Single mutations in an antibody Fv modelled against a bacterial M24 peptidase domain

The target is a bacterial peptidase M24 domain-containing protein, possibly represented here by just one domain. Its site combines helical surfaces rich in charged residues with glycine-rich, aromatic loops and a short stretch of strand.

Target sequence: MFGKASDKQRRVWDIVRKAQKAALKAARPGATCESVDRAARKVVEDAGFGPGYKFFAHRLGHGIGMEGHEYPYLVKGNTLVLEPGMTFSNEPGIYIYGEFGVRIEDCMVVTEKGARHLGGLEAESIDRPIGAD

Starting Fv: VH: DVQLQESGPSLVKPSQTLSLTCSVTGDSDDFVPWSWIRKFPGNRLEYMGYVLSPRNKDYNPSLKSRISITRDTSKNQYYLDLNSVTTEDTATYYCANGSGKYWGQGTLVTVSA VL: DIVLTQSPATLSVTPGNSVSLSCRASQSIGRDLHWYQQKSHESPRLLIKFVDWLESGIPSRFSGSGSGTDFTLSINSVETEDFGMYFCQQSTSDLLTFGGGTKLEIK

Predicted structure:
């Protein structure tokens, strides 16, 4: 049995998951890092969660290396071209100040023809942003 | 399928409060932000702000001291209140959804003595 | 504020010809630029998101290009229904801003 708040959280979760899938589909050899971020961000905006960076304020993801969170970032302005073997986090989120936030994350690797998620598991959090009372 | 319609006075006197209503009908999800935008004579567009919930709203800094955007979810209506208007607030006022895909028809508000 | 300067202010064209409309940003906005059309007595209509992604239902004769500070909306083989105002809009900053518009009119 679901309340109205539960329905809203599920709907936002579905949007975030769709954004994550759009990013995975956009990630391929020859695509730029910014184009992958843009793919996820467009899904969020098309669902009505504009303007701009208000609800999806952070970059889509970052490079995964031995030295931690370093380049390259899946972020606006990064024109670095993806190549097979590059790995990134894929972690879109929607944060609604005063209500709640949803973020889903996985790791992906660029393949010869596209990209795939490494874990195949959804990592998600639903939290209450600052001011949710 | 979503339709937006602005309503309110077409003439407001200086120093008064301009109050507009945006009515939303059709197949809409009411848990998304809704915005107000105005178009001045001479075709300059200005983003005014949005509301999603009582605690989630934000305004153009140039208007922050005199603007309020609110909603009534039971009526599926969104409201713009702009205090202390001057003739420079004469514009066509639009409501729109957060994606920019759905806009109301616009309502011209003239501020004059 | 990020200022978007559109040029030319007015562009006269004979139907069937192609045109390009310019939008220039006062600072880099990456690809966070969107295009709207507004015909007389109508509301703005979203044409393109993120420089070059056509919205559903927009004819393929519309296209966009650019990044950073210089952006272009192109209309291939202008049709009579295309006449009106065109506005660019940026979404990089918290304060959304629009360009001053280009009026596309029949020659």
């Amino acid at each position: 049995m679901f309340g109205k708040a539960s329905d809203k959280q599920r709907r936002v979760w579905d949007i975030v998951r769709k954004a994550q899938k759009a990013a995975l589909k956009a990630a391929r050899p020859g695509a730029t890092c910014e184009s992958v971020d843009r793919a996820a961000r467009k899904v969020v905006e098309d669902a009505g969660f504009g303007p701009g960076y208000k609800f999806f304020a952070h970059r889509l993801g970052h490079g995964i290396g031995m030295e931690g969170h370093e380049y390259p970032y899946l972020v606006k302005g990064n024109t670095l071209v993806l190549e097979p073997g590059m790995t990134f986090s894929n972690e879109p989120g929607i944060y609604i100040y005063g209500e709640f936030g949803v973020r889903i994350e996985d790791c992906m690797v660029v393949t010869e023809k596209g990209a795939r998620h490494l874990g195949g598991l959804e990592a998600e959090s639903i939290d209450r942003p600052i001011g949710a009372d | 399928d979503v339709q937006l319609q602005e309503s309110g006075p077409s003439l407001v006197k200086p120093s008064q409060t301009l109050s507009l209503t945006c009515s939303v009908t059709g197949d809409s999800d009411d848990f998304v932000p809704w915005s107000w935008i105005r178009k001045f004579p001479g075709n300059r567009l200005e983003y005014m702000g949005y509301v999603l919930s009582p605690r989630n709203k934000d305004y153009n800094p140039s208007l922050k001291s005199r603007i309020s955007i609110t909603r009534d979810t039971s009526k599926n209506q969104y409201y713009l209140d702009l205090n202390s208007v001057t003739t420079e607030d004469t514009a066509t006022y639009y409501c729109a959804n957060g994606s920019g895909k759905y806009w109301g028809q616009g309502t011209l508000v003239t501020v004059s003595a | 504020d990020i200022v978007l300067t559109q040029s030319p202010a007015t562009l006269s064209v004979t139907p069937g010809n192609s045109v390009s409309l310019s939008c220039r940003a006062s600072q880099s906005i990456g690809r966070d630029l969107h295009w709207y059309q507004q015909k007389s007595h109508e509301s703005p209509r979203l044409l393109i998101k993120f420089v070059d992604w056509l919205e559903s239902g927009i004819p393929s004769r519309f296209s966009g290009s650019g990044s950073g500070t210089d952006f272009t909306l192109s209309i291939n083989s202008v049709e009579t229904e295309d006449f009106g105002m065109y506005f660019c809009q940026q979404s990089t900053s918290d304060l959304l801003t629009f360009g001053g518009g280009t009026k596309l009119e029949i020659k």

HC and LC denote the binder's heavy and light chains, each numbered sequentially. Each design is compared with the parent sequence, the best obtained up to that point. All structures and binding outcomes are computational estimates, and none has been measured.

The predicted outcome of HC S53N is a loss of binding. In the parent sequence, this CDR-H2 serine hydrogen bonds to target Glu99. The mutant has no reliable pose, but the longer amide may fit poorly where a short hydroxyl suffices. Ser53 stays.

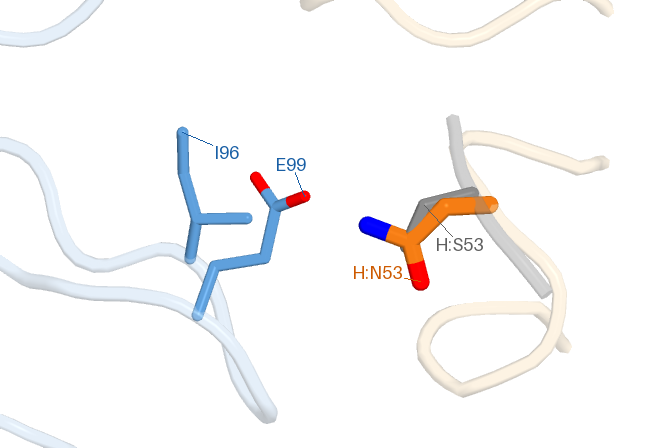
HC S53N near target Ile96 and Glu99, with the old side chain gray, the new one orange and target residues blue. Dashes in these pictures mark polar contacts in a single prediction; some don't hold up in repeat predictions, and the text doesn't count them.

With HC F31I, the modelled complex seems more tightly bound. In CDR-H1, Phe31 lies against target Lys8, Val12, Ile96, Glu99 and Phe100, whereas isoleucine meets Lys8, Arg11 and Phe49. HC Asp30 also forms a salt bridge with target Arg11 as HC Asp29 stops packing there. The smaller hydrophobe may let the loop settle better against the helix. This design becomes the parent sequence.

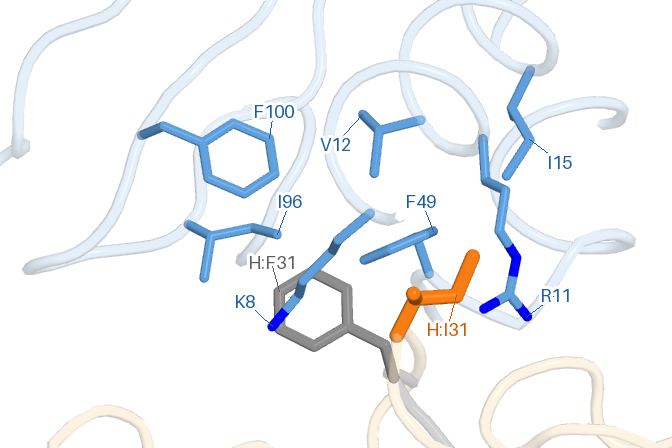
HC F31I with target Lys8, Arg11, Val12, Ile15, Phe49, Ile96 and Phe100.

The next mutation is LC K49W, and the binder's predicted hold is much looser. This framework lysine packs against target Lys42 and pairs with Glu45. Tryptophan keeps the packing but cannot supply the positive charge, which probably explains the loss despite new heavy-chain hydrogen bonds. Lys49 is retained.

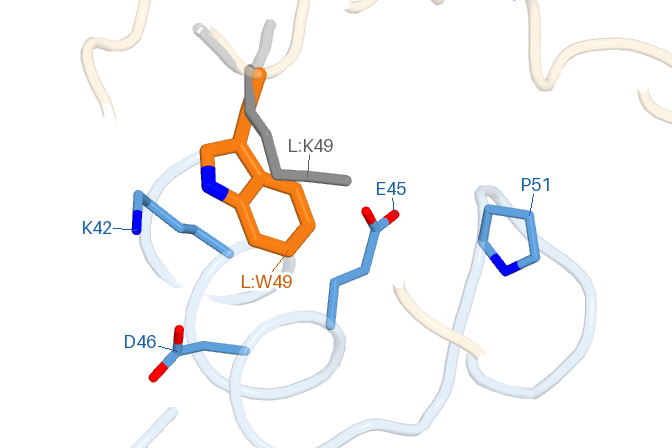
LC K49W with target Lys42, Glu45, Asp46 and Pro51.

The computed outcome of LC L96P is a large loss of binding. Leu96, in CDR-L3, rests against target Pro51, and the mutant cannot be placed with confidence. Proline has less reach and restricts the backbone, either of which could disrupt this nonpolar contact. The mutation is discarded.

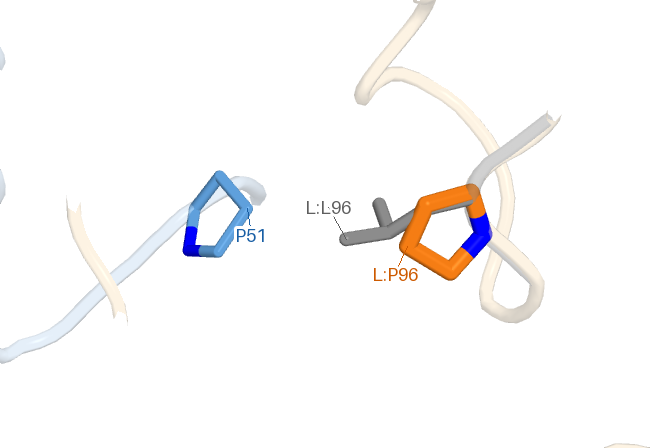
LC L96P, superposed on the parent pose, beside target Pro51.

With LC G30Y, the complex is predicted to be more tightly bound. The CDR-L1 glycine makes no consistent contact, while tyrosine lies against target Lys76 and Gly77. A flat ring suits a lysine's aliphatic stem and the exposed backbone of a glycine, apparently outweighing a lost hydrogen bond from LC Thr92 to target Lys76. The mutation is carried forward.

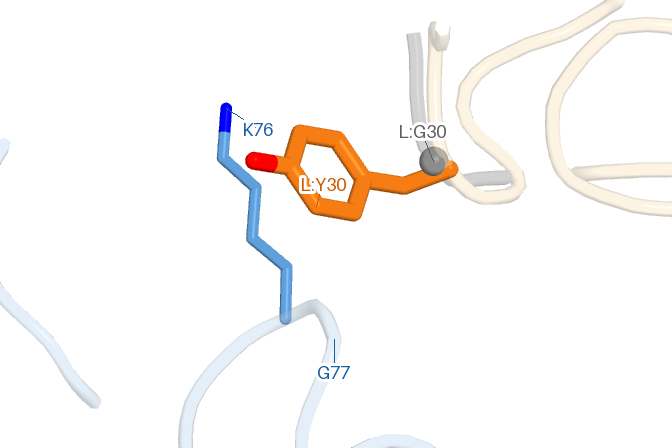
LC G30Y beside target Lys76 and Gly77.

For HC S99F, the modelled grip on the target is far looser. This CDR-H3 serine touches target Asp46; phenylalanine instead contacts Glu45, Gly50 and Pro51. Meanwhile, hydrogen bonds from LC Asp32 to target Tyr53 and from LC Phe50 to target Arg38 disappear, suggesting that the ring displaces the light chain. Ser99 stays.

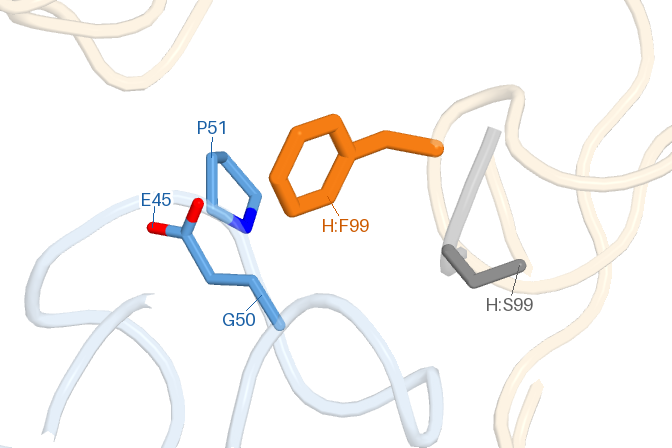
HC S99F with target Glu45, Gly50 and Pro51, the parent binder superposed on the new pose.

HC L52I results in a large predicted loss of binding. Leu52, in CDR-H2, packs against target Phe55 and Ile96, and the mutant yields no dependable pose. Isoleucine is equally large but branches nearer the backbone, so shape may matter as much as hydrophobicity. The parent sequence is unchanged.

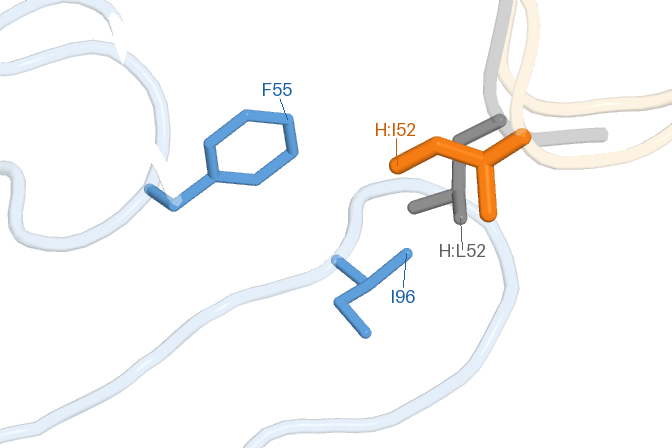
HC L52I beside target Phe55 and Ile96.

With LC S91N, the computed complex seems much more loosely bound. Ser91, in CDR-L3, only grazes target Gly52 and Tyr53. The mutant's pose is uncertain, so crowding by the larger amide is just one possible explanation. Serine is kept.

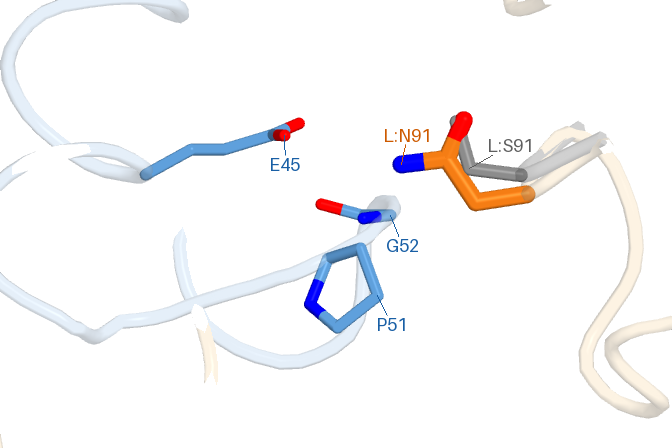
LC S91N, superposed on the parent pose, near target Glu45, Pro51 and Gly52.

After HC N56G, the binder's expected hold is much weaker. Asn56, in CDR-H2, hydrogen bonds to the backbone of target Tyr97. Glycine removes the side chain and adds flexibility, which may be why no reliable pose emerges. Asn56 remains.

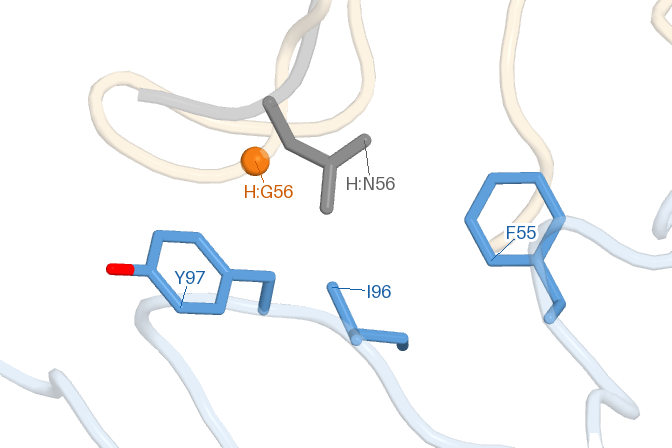
HC N56G with target Phe55, Ile96 and Tyr97.

The predicted outcome of HC S53R is a large loss of binding. Arginine could in principle replace the serine's hydrogen bond to target Glu99 with a salt bridge, but the model finds no convincing placement. Together with S53N, this suggests that space is limiting. Ser53 is retained.

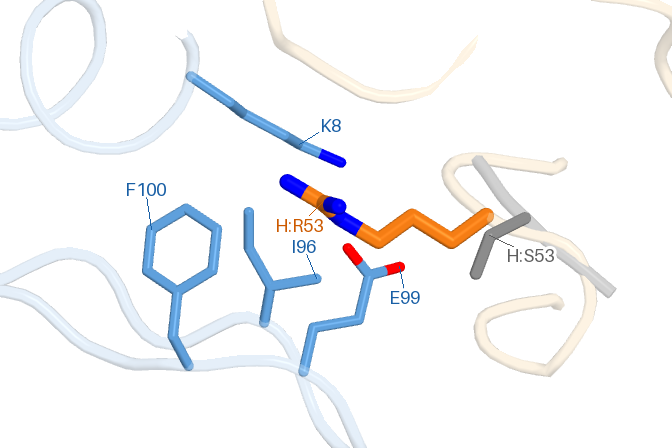
HC S53R, superposed on the parent pose, near target Lys8, Ile96, Glu99 and Phe100.

With HC G100L, the modelled complex seems more tightly bound. Neither residue at this CDR-H3 position consistently touches the target. However, HC Gly98 gains a backbone-to-backbone hydrogen bond with target Gly48, HC Asn97 packs against that glycine, and HC Asn56 reaches target Phe55, while some packing elsewhere is lost. Leucine may act indirectly, by favoring a loop conformation that fits. This design is the new parent sequence.

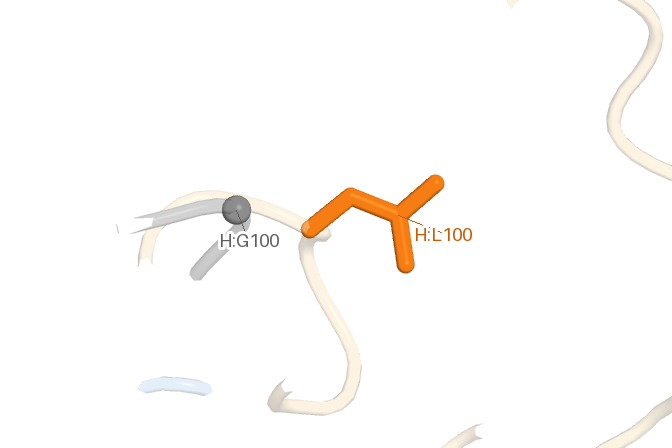
HC G100L, with no target residue near enough to draw.

HC L52I is next made in this background, and the predicted hold is far looser. Isoleucine still touches target Phe55 and Ile96, but the contacts of HC Asn97 and Gly98 with target Gly48 vanish. Branching near the backbone may shift how the heavy chain sits, even with the same local partners. Leu52 stays.

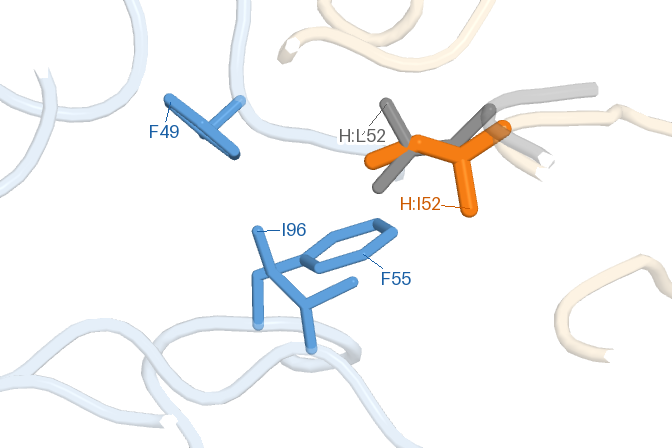
HC L52I with target Phe49, Phe55 and Ile96.

The computed outcome of HC S99E is a large loss of binding. In the current parent sequence, Ser99 hydrogen bonds to the backbone of target Glu45. Glutamate loses this bond and brings a negative charge close to target Glu45 and Asp46. Repulsion probably contributes, although S99F suggests that size also matters. The mutation is dropped.

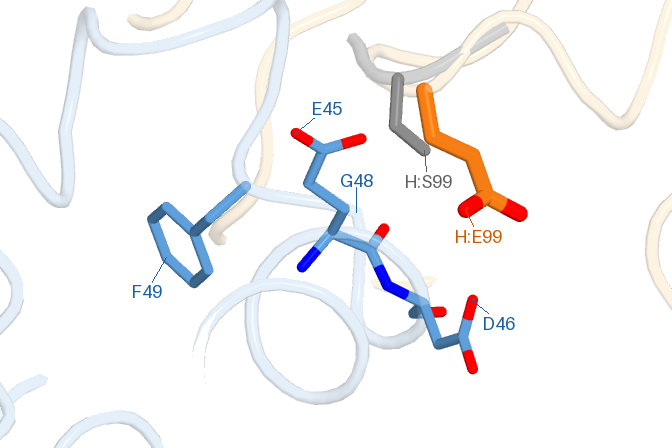
HC S99E with target Glu45, Asp46, Gly48 and Phe49.

With HC R55I, the complex is predicted to be about as tightly bound. Both side chains at this CDR-H2 position lie against target Gly98, so the contact seems not to need a charge. HC Asn56 leaves target Phe55 at little apparent cost. The parent sequence keeps Arg55.

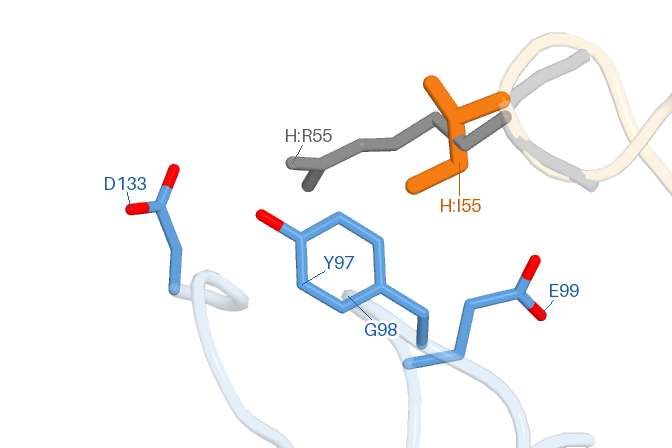
HC R55I with target Tyr97, Gly98, Glu99 and Asp133.

For HC V32L, the modelled hold on the target is looser. Like valine, leucine at this CDR-H1 position contacts target Gly48 and Phe49, but HC Asn97 and Gly98 lose their contacts with Gly48. The longer side chain may keep CDR-H3 away from that loop. Val32 is retained.

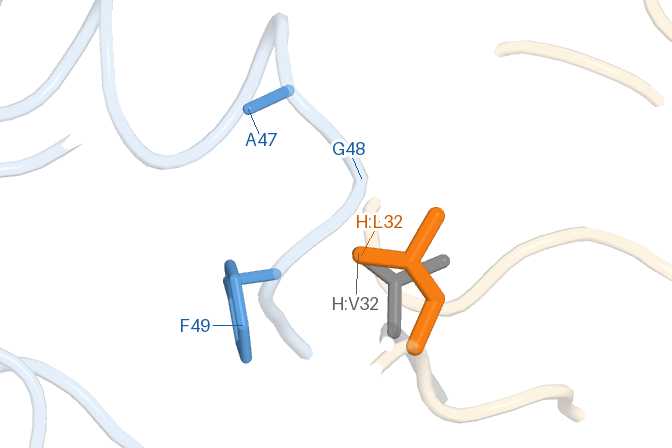
HC V32L with target Ala47, Gly48 and Phe49.

LC S91L leads to a predicted loss of binding. Leucine packs against target Glu45 and Gly52, where serine makes only glancing contact with the loop. Yet HC Asn97 leaves target Gly48, and the salt bridge to target Asp46 passes from HC Lys101 to LC Lys49. As with S91N, added bulk seems to disturb the fit, and Ser91 stays.

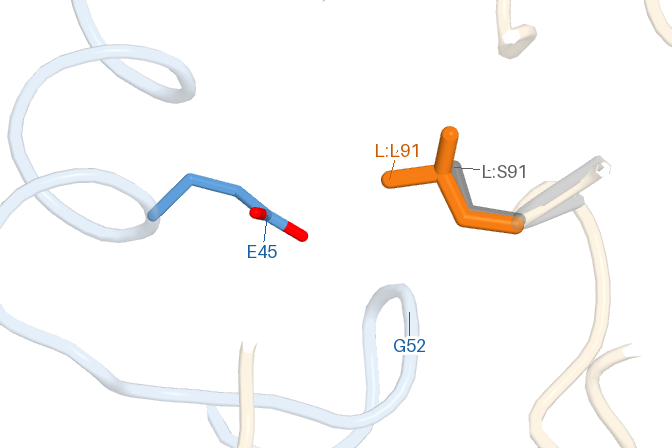
LC S91L beside target Glu45 and Gly52.

With HC D30T, the computed complex seems just as tightly bound. Asp30, in CDR-H1, forms a salt bridge with target Arg11, which threonine merely brushes. The ion pair may contribute little, or new packing of HC Ser99 against target Gly48 may compensate. Asp30 is kept.

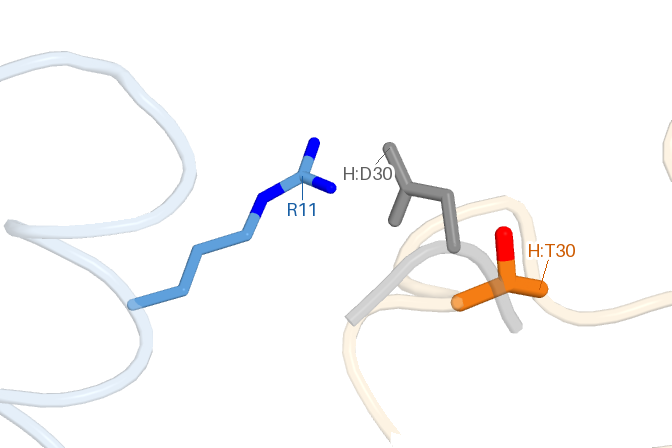
HC D30T beside target Arg11.

The best design carries HC F31I, LC G30Y and HC G100L. Its interface is modelled with confidence, and it is predicted to bind far better than the starting Fv.

Final Fv: VH: DVQLQESGPSLVKPSQTLSLTCSVTGDSDDIVPWSWIRKFPGNRLEYMGYVLSPRNKDYNPSLKSRISITRDTSKNQYYLDLNSVTTEDTATYYCANGSLKYWGQGTLVTVSA VL: DIVLTQSPATLSVTPGNSVSLSCRASQSIYRDLHWYQQKSHESPRLLIKFVDWLESGIPSRFSGSGSGTDFTLSINSVETEDFGMYFCQQSTSDLLTFGGGTKLEIK

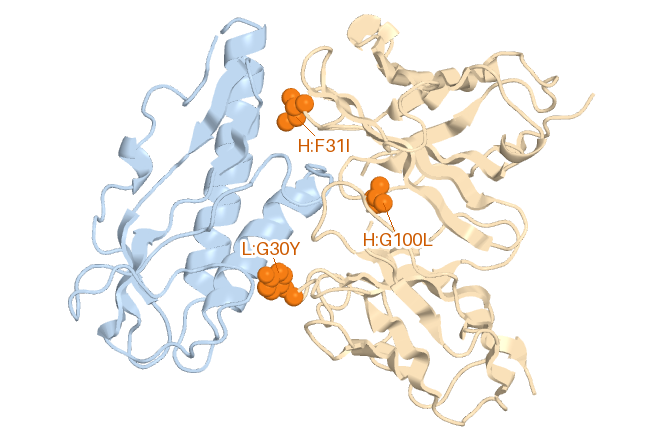
The final complex, with the target pale blue, the binder pale orange and side chains that differ from the start as orange spheres.

For this target, the predictions favor closely fitted hydrophobes on the Gly48 to Phe55 loop: valine at HC 32 against Gly48 and Phe49, leucine at HC 52 against Phe55 and Ile96, and leucine at LC 96 against Pro51. They also favor isoleucine over phenylalanine at HC 31, tyrosine at LC 30 over target Lys76 and Gly77, and leucine at HC 100, which probably helps CDR-H3 meet target Gly48.

The preferred polar contacts are HC Ser53 with target Glu99, HC Asn56 with the Tyr97 backbone, HC Ser99 with the Glu45 backbone, and LC Lys49 with the Glu45 side chain. LC Asp32, Phe50, Asp52, Trp53 and Glu55 also line the modelled interface, facing target Arg38, Lys42 or Lys76, but remain untested. HC 30 and HC 55 each tolerate the uncharged replacement tried. The predictions argue against enlarging the serines at HC 53, HC 99 and LC 91, placing an acid beside target Glu45 and Asp46, removing the charge at LC 49, or introducing glycine at HC 56 or proline at LC 96. Even conservative swaps at HC 32 and HC 52 are disfavored.